# An antibody Fv against a PEP-CTERM protein, edit by edit

The target was a PEP-CTERM sorting domain-containing protein from bacteria of the Telluria group. The site lay mostly on a set of beta strands and the loops around them.

Target sequence: MFRTNLVKASVACSILFAAQGAFATTVSCTGVSPAYDISGKVSNTSNCAILSPIDANQNDNSLSTINSGGFFGISNWLFDGKYDNMDSSGGSDTSALFNFTGNNVSGTYIYAGGSPAPQDVMLIFKDGDNTNLVGYLLKMPYGGTYSSPFTDPPFPLNGASTVHNISHISVYYRNGDGSGDSGGGEVPEPATLALLGLGLLGMTKLRRKG

Starting Fv: VH: QVQLQESGPGLVKPSETLSLTCTVSGFSVSGKKWHWVRQAPGKGLEWLGVIRHGGKTNYNTPFTSRLTISVDTSKNQFSLKLSSVTAADTAVYYCARFVRASLNHWGQGTLVTVSS VL: EIVLTQSPDFQSVTPKEKVTITCRASQSVDSLLHWYQQKPDQSPKLLIKHIYILESGIPSRFSGSGSGTDFTLTINSLEAEDAATYYCQQSYSYNITFGQGTKLEIK

Predicted complex (target, then binder):
Amino acid sequence: MFRTNLVKASVACSILFAAQGAFATTVSCTGVSPAYDISGKVSNTSNCAILSPIDANQNDNSLSTINSGGFFGISNWLFDGKYDNMDSSGGSDTSALFNFTGNNVSGTYIYAGGSPAPQDVMLIFKDGDNTNLVGYLLKMPYGGTYSSPFTDPPFPLNGASTVHNISHISVYYRNGDGSGDSGGGEVPEPATLALLGLGLLGMTKLRRKG
Amino acid sequence: QVQLQESGPGLVKPSETLSLTCTVSGFSVSGKKWHWVRQAPGKGLEWLGVIRHGGKTNYNTPFTSRLTISVDTSKNQFSLKLSSVTAADTAVYYCARFVRASLNHWGQGTLVTVSS
Amino acid sequence: EIVLTQSPDFQSVTPKEKVTITCRASQSVDSLLHWYQQKPDQSPKLLIKHIYILESGIPSRFSGSGSGTDFTLTINSLEAEDAATYYCQQSYSYNITFGQGTKLEIK
Repeated sequence: MFRTNLVKASVACSILFAAQGAFATTVSCTGVSPAYDISGKVSNTSNCAILSPIDANQNDNSLSTINSGGFFGISNWLFDGKYDNMDSSGGSDTSALFNFTGNNVSGTYIYAGGSPAPQDVMLIFKDGDNTNLVGYLLKMPYGGTYSSPFTDPPFPLNGASTVHNISHISVYYRNGDGSGDSGGGEVPEPATLALLGLGLLGMTKLRRKG
Repeated sequence: QVQLQESGPGLVKPSETLSLTCTVSGFSVSGKKWHWVRQAPGKGLEWLGVIRHGGKTNYNTPFTSRLTISVDTSKNQFSLKLSSVTAADTAVYYCARFVRASLNHWGQGTLVTVSS
Repeated sequence: EIVLTQSPDFQSVTPKEKVTITCRASQSVDSLLHWYQQKPDQSPKLLIKHIYILESGIPSRFSGSGSGTDFTLTINSLEAEDAATYYCQQSYSYNITFGQGTKLEIK
């Protein structure tokens, strides 16, 4: 699969649904009913997309599902980790890029990754009762608040104006053009460069009693 | 470059508390995710736990009753305490940083021997 | 707990040969499988993340493959400096686990 072809197919909505069976694809959050735009449920974002068809059996733990959906015109996402099992005291956080706080209704995401930050980072929300996925493309500098995007409409949630709980939040990022990932791109603060020079010499002599 | 360095006593008596500190250089300890991993002599790597924003911790199940991980932002350090140690706790202890789904930065390791 | 089982536990290899090390997970870890190299008396060093992405400075003779539960580390044309113990590691669950390790020696 050539990246050039996939990139040109992004967000322009020029790609018609092919009658090729049950492909999942994304629709803009602003392309649904105007009364129920969920773009603002996550702060500090540049874009929002819903995986269609709504209520399909979708699993955002599957990297192939996310990349087949083509969120924000990108099909080479890397899975960072997730925030799940949320209750009033917090949840289980396996992401490397963020520290999450909050519960299955609202909270925060605080950048914890290295420097420089990845240029493309998104959050994927999965609802607790259904199989819906909502993606938010994040804006640098990363960090903000979240609230559950699972409102009716656009999701068919028992017909009342109810908000359903988040099942989990997954973190995805992209590493440039897909060549090797440098991984450890942390840059020391300028005030510590002289001290780090001495520390680097120490690092080359790893000593332990084995 | 980020540097991690473990420090603490190399010998601990059985039933006492093993206490180690990881000093972080070139980067702030605040708002990051910090891990402890150990390796018994001749054995494989064993993850112990993590501390993250707000002092929240997650510990490997066997250690939940004995392990405490904490952060001291004023000293740019994070620490491990393992109570009620036995000879089975003899190991090299590593501090490590978790970045982009993996443990990218490791301290040099420090051997702690539990012996009467 | 997600158990990672490596094979073989030990392998003695002639320089320039191809080496294959496998890692099997007790349940799917998606793409969150990583490989580490540890030389005697040294800290572990990350080689490969996300199954196949080489860390900066890692020679191209190292590669990774697999999906879901079955993963492979390959060293094409083994060099003497590659004598080490290799570990797989998963970050899919918050209870991180490592494989038991594969020790490579040079004949």

All structures and binding effects here were predicted by a model, and experiments might show otherwise. Numbering runs sequentially along each chain, with no antibody scheme applied. Binder residues carry VH or VL, and residues without a chain label belong to the target. Each mutant was made from the best design so far, the incumbent, and compared with it.

## 1. VH R52N

VH R52, in CDR-H2, lay against target D93, formed a salt bridge with it and hydrogen-bonded to the backbone of F100. Asparagine was computed to be favorable, and this mutant became the incumbent.

The shorter side chain only grazed N99, but the pose shifted and VL Y94 came against D93. At D181, both a salt bridge from VL K49 and a like-charge approach by VL E55 disappeared. The benefit may have come from this resettling, since the local contacts did not explain it.

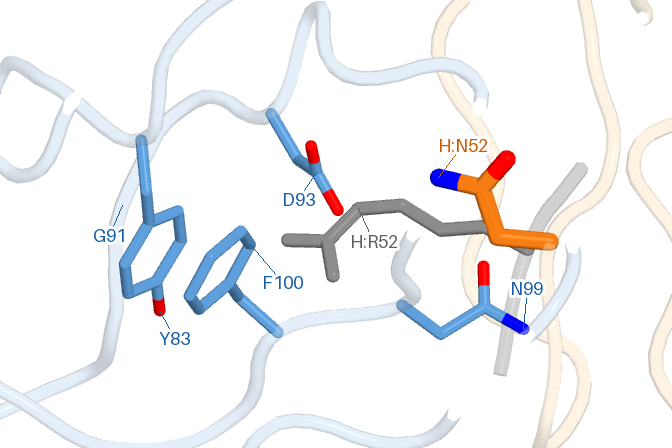
VH R52N, with the old side chain in gray, the new one in orange and target residues, including D93, N99 and F100, in blue. Each close-up shows one of several predicted models, with close polar atoms joined by dashes; the text counts only contacts that most of the models share.

## 2. VL D30V

In the incumbent, VL D30 of CDR-L1 rested against F79. Valine made a far poorer predicted binder and was dropped.

The mutant could not be placed reliably on the target. A hydrophobic side chain looks reasonable beside phenylalanine, but this aspartate had hydrogen-bonded to the L63 backbone in the starting design, so its polar character may have mattered.

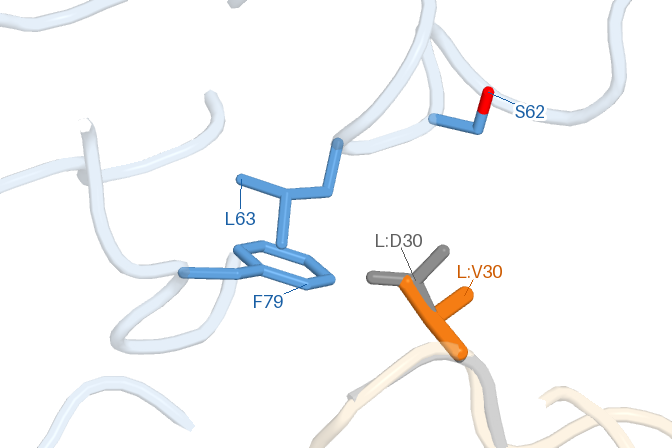
VL D30V laid onto the earlier pose, near target S62, L63 and F79.

## 3. VH S28Y and VH H53R

VH S28 in CDR-H1 had no consistent target contact, while VH H53 in CDR-H2 leaned on N99. Together, the edits were predicted to diminish binding sharply, and the incumbent stood.

No dependable complex emerged. Both edits added bulk and one added charge, but the loss could not be assigned to either alone.

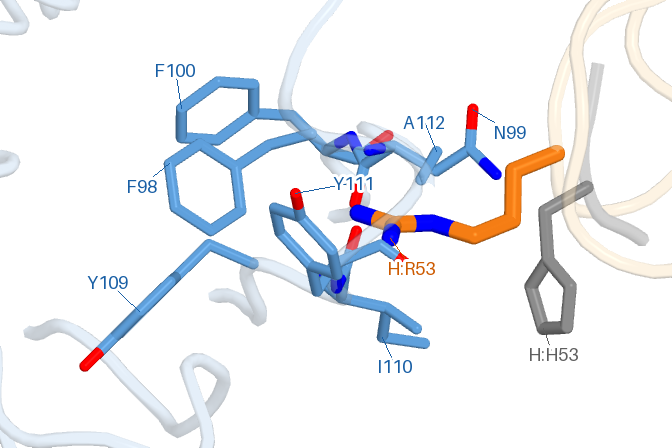
VH H53R superposed on the earlier pose, with target N99, F100 and I110 among its neighbors.

## 4. VH F98Y

This edit added a hydroxyl to VH F98, the CDR-H3 ring sitting against A96. It was computed to be strongly unfavorable, so phenylalanine stayed.

The model found no convincing binding mode. Plausibly the spot offered neither room nor a hydrogen-bond partner for the hydroxyl.

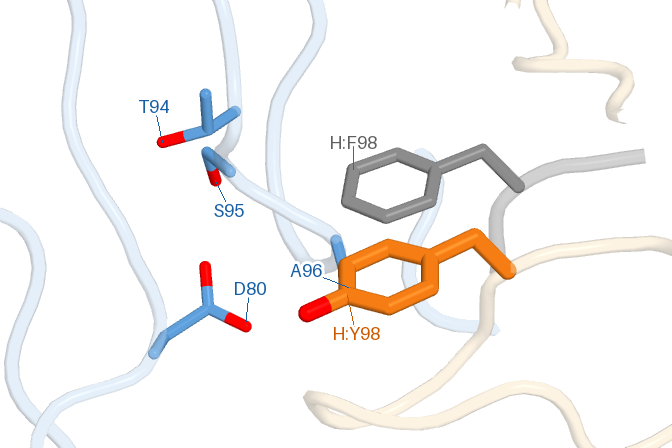
VH F98Y beside target D80, T94, S95 and A96.

## 5. VH K33Y and VH K56Q

VH K33 in CDR-H1 formed a salt bridge with D93, hydrogen-bonded to the backbone of target S95 and F98, and touched N99. VH K56 in CDR-H2 bonded to the G91 backbone. Replacing both was expected to reduce affinity greatly, and the lysines were retained.

The mutant's placement was uncertain. I would suspect VH K33Y, because tyrosine cannot mimic an ammonium group held between a carboxylate and backbone carbonyls, but the edits were never separated.

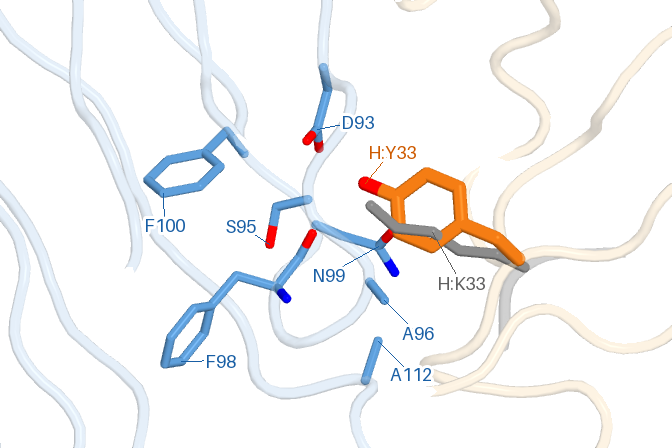
VH K33Y laid onto the earlier pose, among target D93, S95, F98 and N99.

## 6. VL I53H

VL I53 in CDR-L2 made an aliphatic contact with L78. The histidine mutant was a much poorer predicted binder and was set aside.

It yielded no trustworthy pose to inspect. A flat, polar imidazole was probably a poor substitute for isoleucine against a leucine.

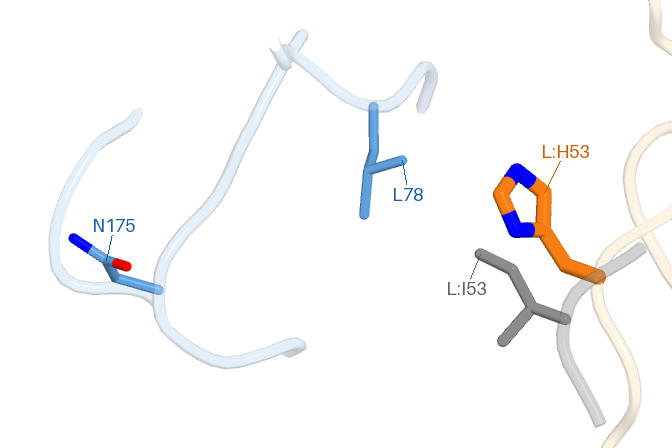
VL I53H next to target L78 and N175.

## 7. VH R100W and VH N104Q

Both edits fell in CDR-H3. VH R100 hydrogen-bonded to the P116 backbone and lay along P118, whereas VH N104 had no lasting contact. The pair was expected to enhance affinity and was carried forward.

The pose shifted, and the tryptophan settled against G114, P118 and Y173, while VH Q104 remained unengaged. Glycine, proline and tyrosine offer surfaces well suited to an indole. That is a plausible explanation, although neither edit was tested alone.

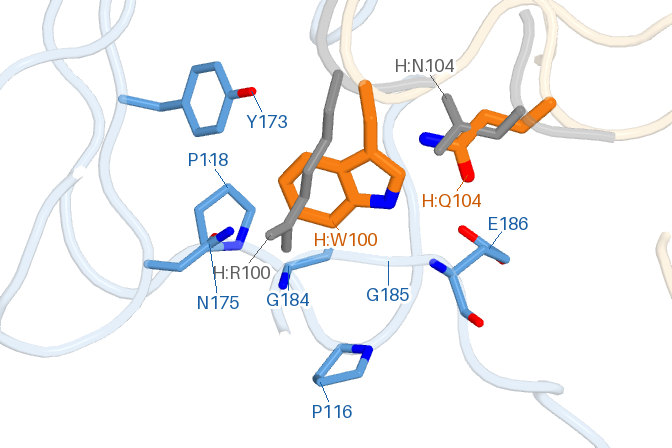
VH R100W and VH N104Q, with target residues including P116, P118, Y173 and E186.

## 8. VH N52R

This edit restored the starting arginine where VH N52 now only brushed D93 and N99. Predicted binding was essentially unchanged, and the incumbent kept its asparagine.

Arginine recovered its D93 salt bridge and F100 backbone bond. As the pose moved, VH W100 reached G180 and VL I53 reached N175, but VH K33 lost its packing against S95 and A96, and VH F27 left E186. These changes may have canceled out. Asparagine's earlier advantage apparently depended on the rest of the design.

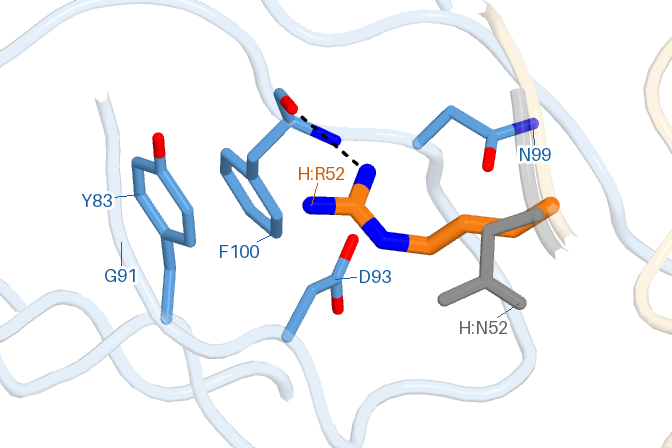
VH N52R with the old binder laid onto the new pose, near target D93, N99 and F100.

## 9. VH F27R

VH F27 in CDR-H1 lay against E186. Arginine there was predicted to diminish binding and was not kept.

It formed a salt bridge with D181, while VH W100 gained L97 and VH K33 lost A96. An ion pair with this glycine-rich, probably mobile stretch may have been worth less than the aromatic ring, which could also have supported CDR-H1.

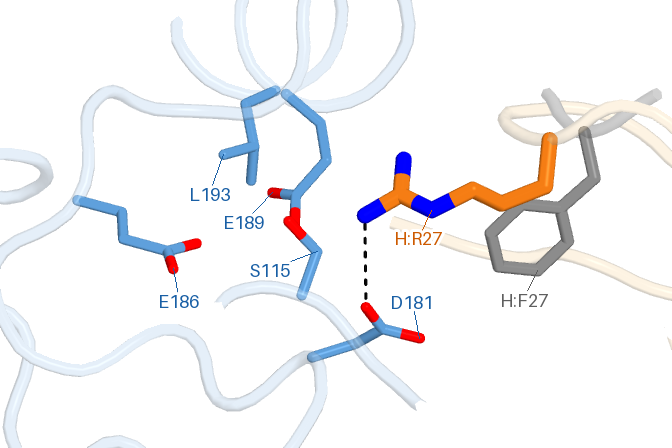
VH F27R with target S115, D181, E186 and E189.

## 10. VH F27Y and VL S91Y

Tyrosines replaced VH F27, still against E186, and VL S91, a CDR-L3 residue in glancing contact with T94. The combination was computed to be highly unfavorable, leaving the incumbent in place.

VH Y27 kept the E186 contact and bonded to its backbone, and VL Y91 bonded to the T94 backbone. The shifted pose added backbone bonds from CDR-H2 as well. However, VH W100 lost Y173, and both VL D30 and VL Y92 lost F79. The new hydrogen bonds seemingly did not repay the lost packing against these aromatics, whichever edit was responsible.

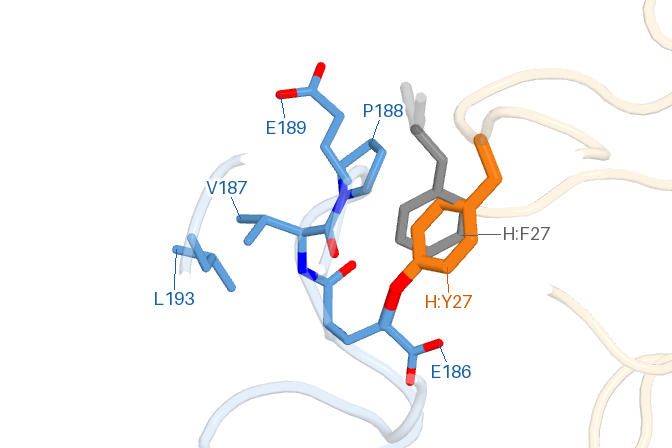
VH F27Y alongside target E186, V187, P188 and E189.

## 11. VH F98W and VL S56Q

VH F98 now sat against both S95 and A96, and VL S56 in CDR-L2 just skimmed S182. This mutant was a far poorer predicted binder, and neither edit was retained.

No well-defined complex was obtained. An oversized indole would fit the earlier result with VH F98Y, though a contribution from VL S56Q could not be excluded.

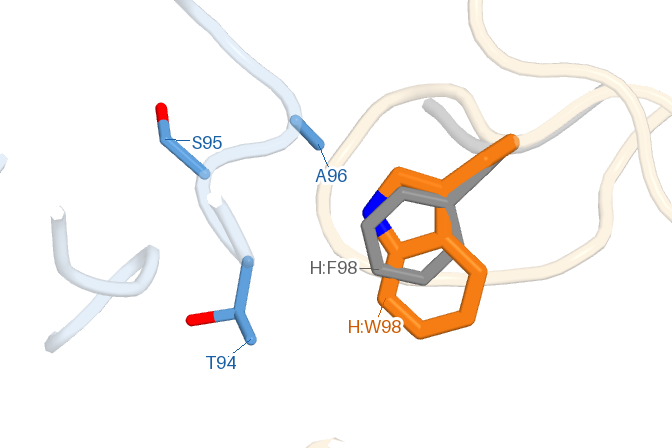
VH F98W beside target T94, S95 and A96.

## 12. VL D30R

This edit reversed the charge of VL D30, which still touched F79. It was expected to reduce affinity severely, and aspartate remained.

As with valine, the model could not settle on a pose. With both a small hydrophobic residue and a long cationic one disfavored, the position seemed to prefer a short acidic side chain, perhaps for the nearby L63 backbone.

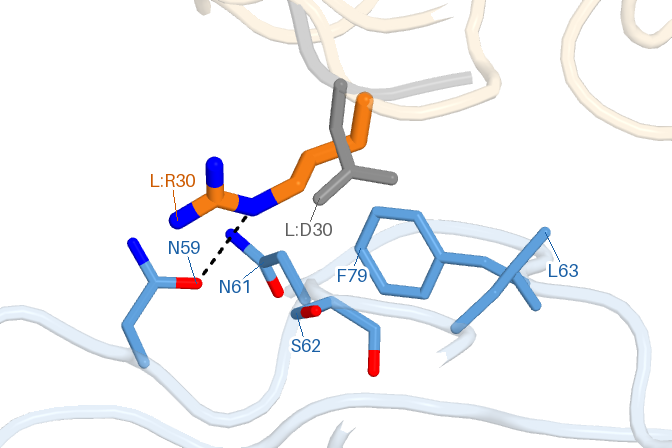
VL D30R near target N61, S62, L63 and F79.

## 13. VH R97M and VL Y94F

VH R97 in CDR-H3 hydrogen-bonded to the G113 backbone and formed a salt bridge with E186. VL Y94 in CDR-L3 covered S92, D93 and T94. The two edits were predicted to diminish binding greatly and were discarded.

Methionine held no stable contact, and phenylalanine kept S92 and T94 but not D93. In the altered pose VH K32 met A112, while VH F27 lost E186 and VH K33 lost its packing against S95 and A96. Each edit removed a polar group from the interface, so either or both could have been costly.

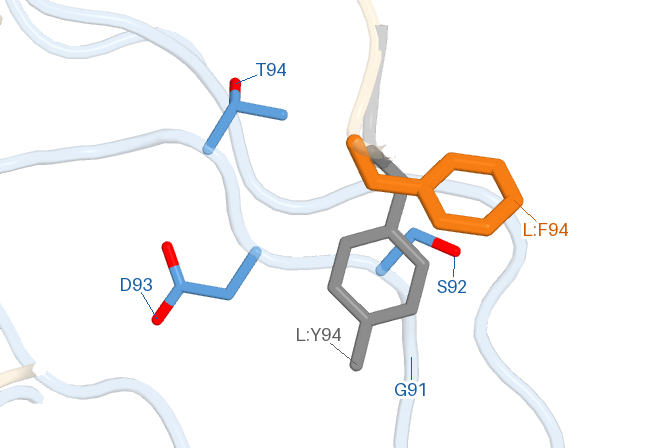
VL Y94F along target G91, S92, D93 and T94.

## 14. VH H53L and VL S91N

VH H53 rested on N99 and hydrogen-bonded to it through its own backbone, while VL S91 scarcely reached T94. The pair was predicted to boost binding, and the mutant became the incumbent.

Leucine preserved both interactions with N99 and added contact with I110. VL N91 remained only marginally in touch with T94. The aliphatic pairing with I110 was the visible change and may explain the gain, but no mutant isolated it.

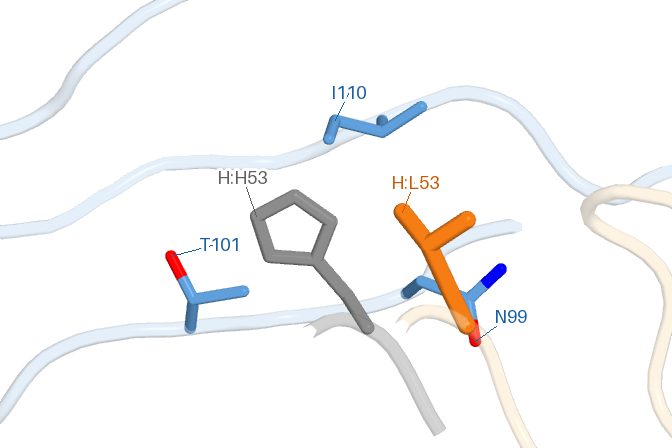
VH H53L with target N99, T101 and I110.

## 15. VH F98H

Histidine replaced VH F98, whose ring still lay over S95 and A96. The edit was computed to be very unfavorable, and the incumbent was unchanged.

The imidazole kept only A96, and VH V99 lost G113, although VH R97 gained a bond to the A112 backbone and VL H50 came against Y173. Taken with tyrosine and tryptophan, this suggested that aromaticity was not enough, and that the spot suited a nonpolar ring of phenylalanine's size.

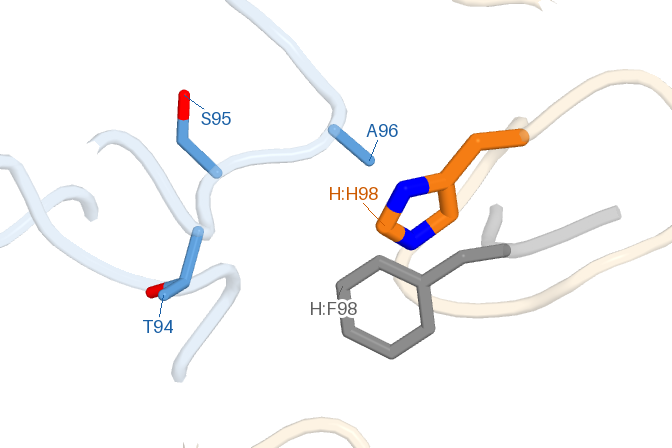
VH F98H beside target T94, S95 and A96.

## What the target wants from a binder

The best design was mutant 14, a far better predicted binder than the start, with a confidently modeled interface. It carried VH R52N, VH H53L, VH R100W, VH N104Q and VL S91N.

Final Fv: VH: QVQLQESGPGLVKPSETLSLTCTVSGFSVSGKKWHWVRQAPGKGLEWLGVINLGGKTNYNTPFTSRLTISVDTSKNQFSLKLSSVTAADTAVYYCARFVWASLQHWGQGTLVTVSS VL: EIVLTQSPDFQSVTPKEKVTITCRASQSVDSLLHWYQQKPDQSPKLLIKHIYILESGIPSRFSGSGSGTDFTLTINSLEAEDAATYYCQQNYSYNITFGQGTKLEIK

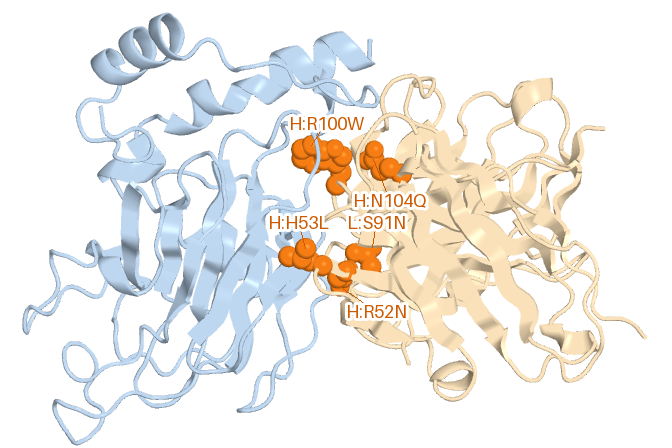
The whole final complex, with the target in pale blue, the binder in pale orange and side chains that differ from the start as orange spheres.

The predictions favored closely fitted nonpolar contacts alongside polar groups able to reach the target's backbone. Single edits gave the clearest support for phenylalanine at VH 98 over S95 and A96, isoleucine at VL 53 against L78, and aspartate at VL 30 beside F79 and L63. VL L32, VL Y92 and VL H50 completed the modeled cover of L78 and F79 but were never varied.

Paired edits pointed, less directly, to tryptophan at VH 100 against G114, P118 and Y173, and to leucine at VH 53 against N99 and I110. They also favored keeping VH K33 at D93, VH K56 and VH R97 at the backbones of G91 and G113, and VL Y94 along S92 to T94. VH 52 accepted asparagine or arginine once CDR-H3 had changed.

The predictions disfavored resizing the VH 98 ring or making it polar, putting histidine against L78 at VL 53, and giving up the VL 30 carboxylate. Extra salt bridges and hydrogen bonds did not improve predicted binding in the mutants that surrendered existing packing along the way.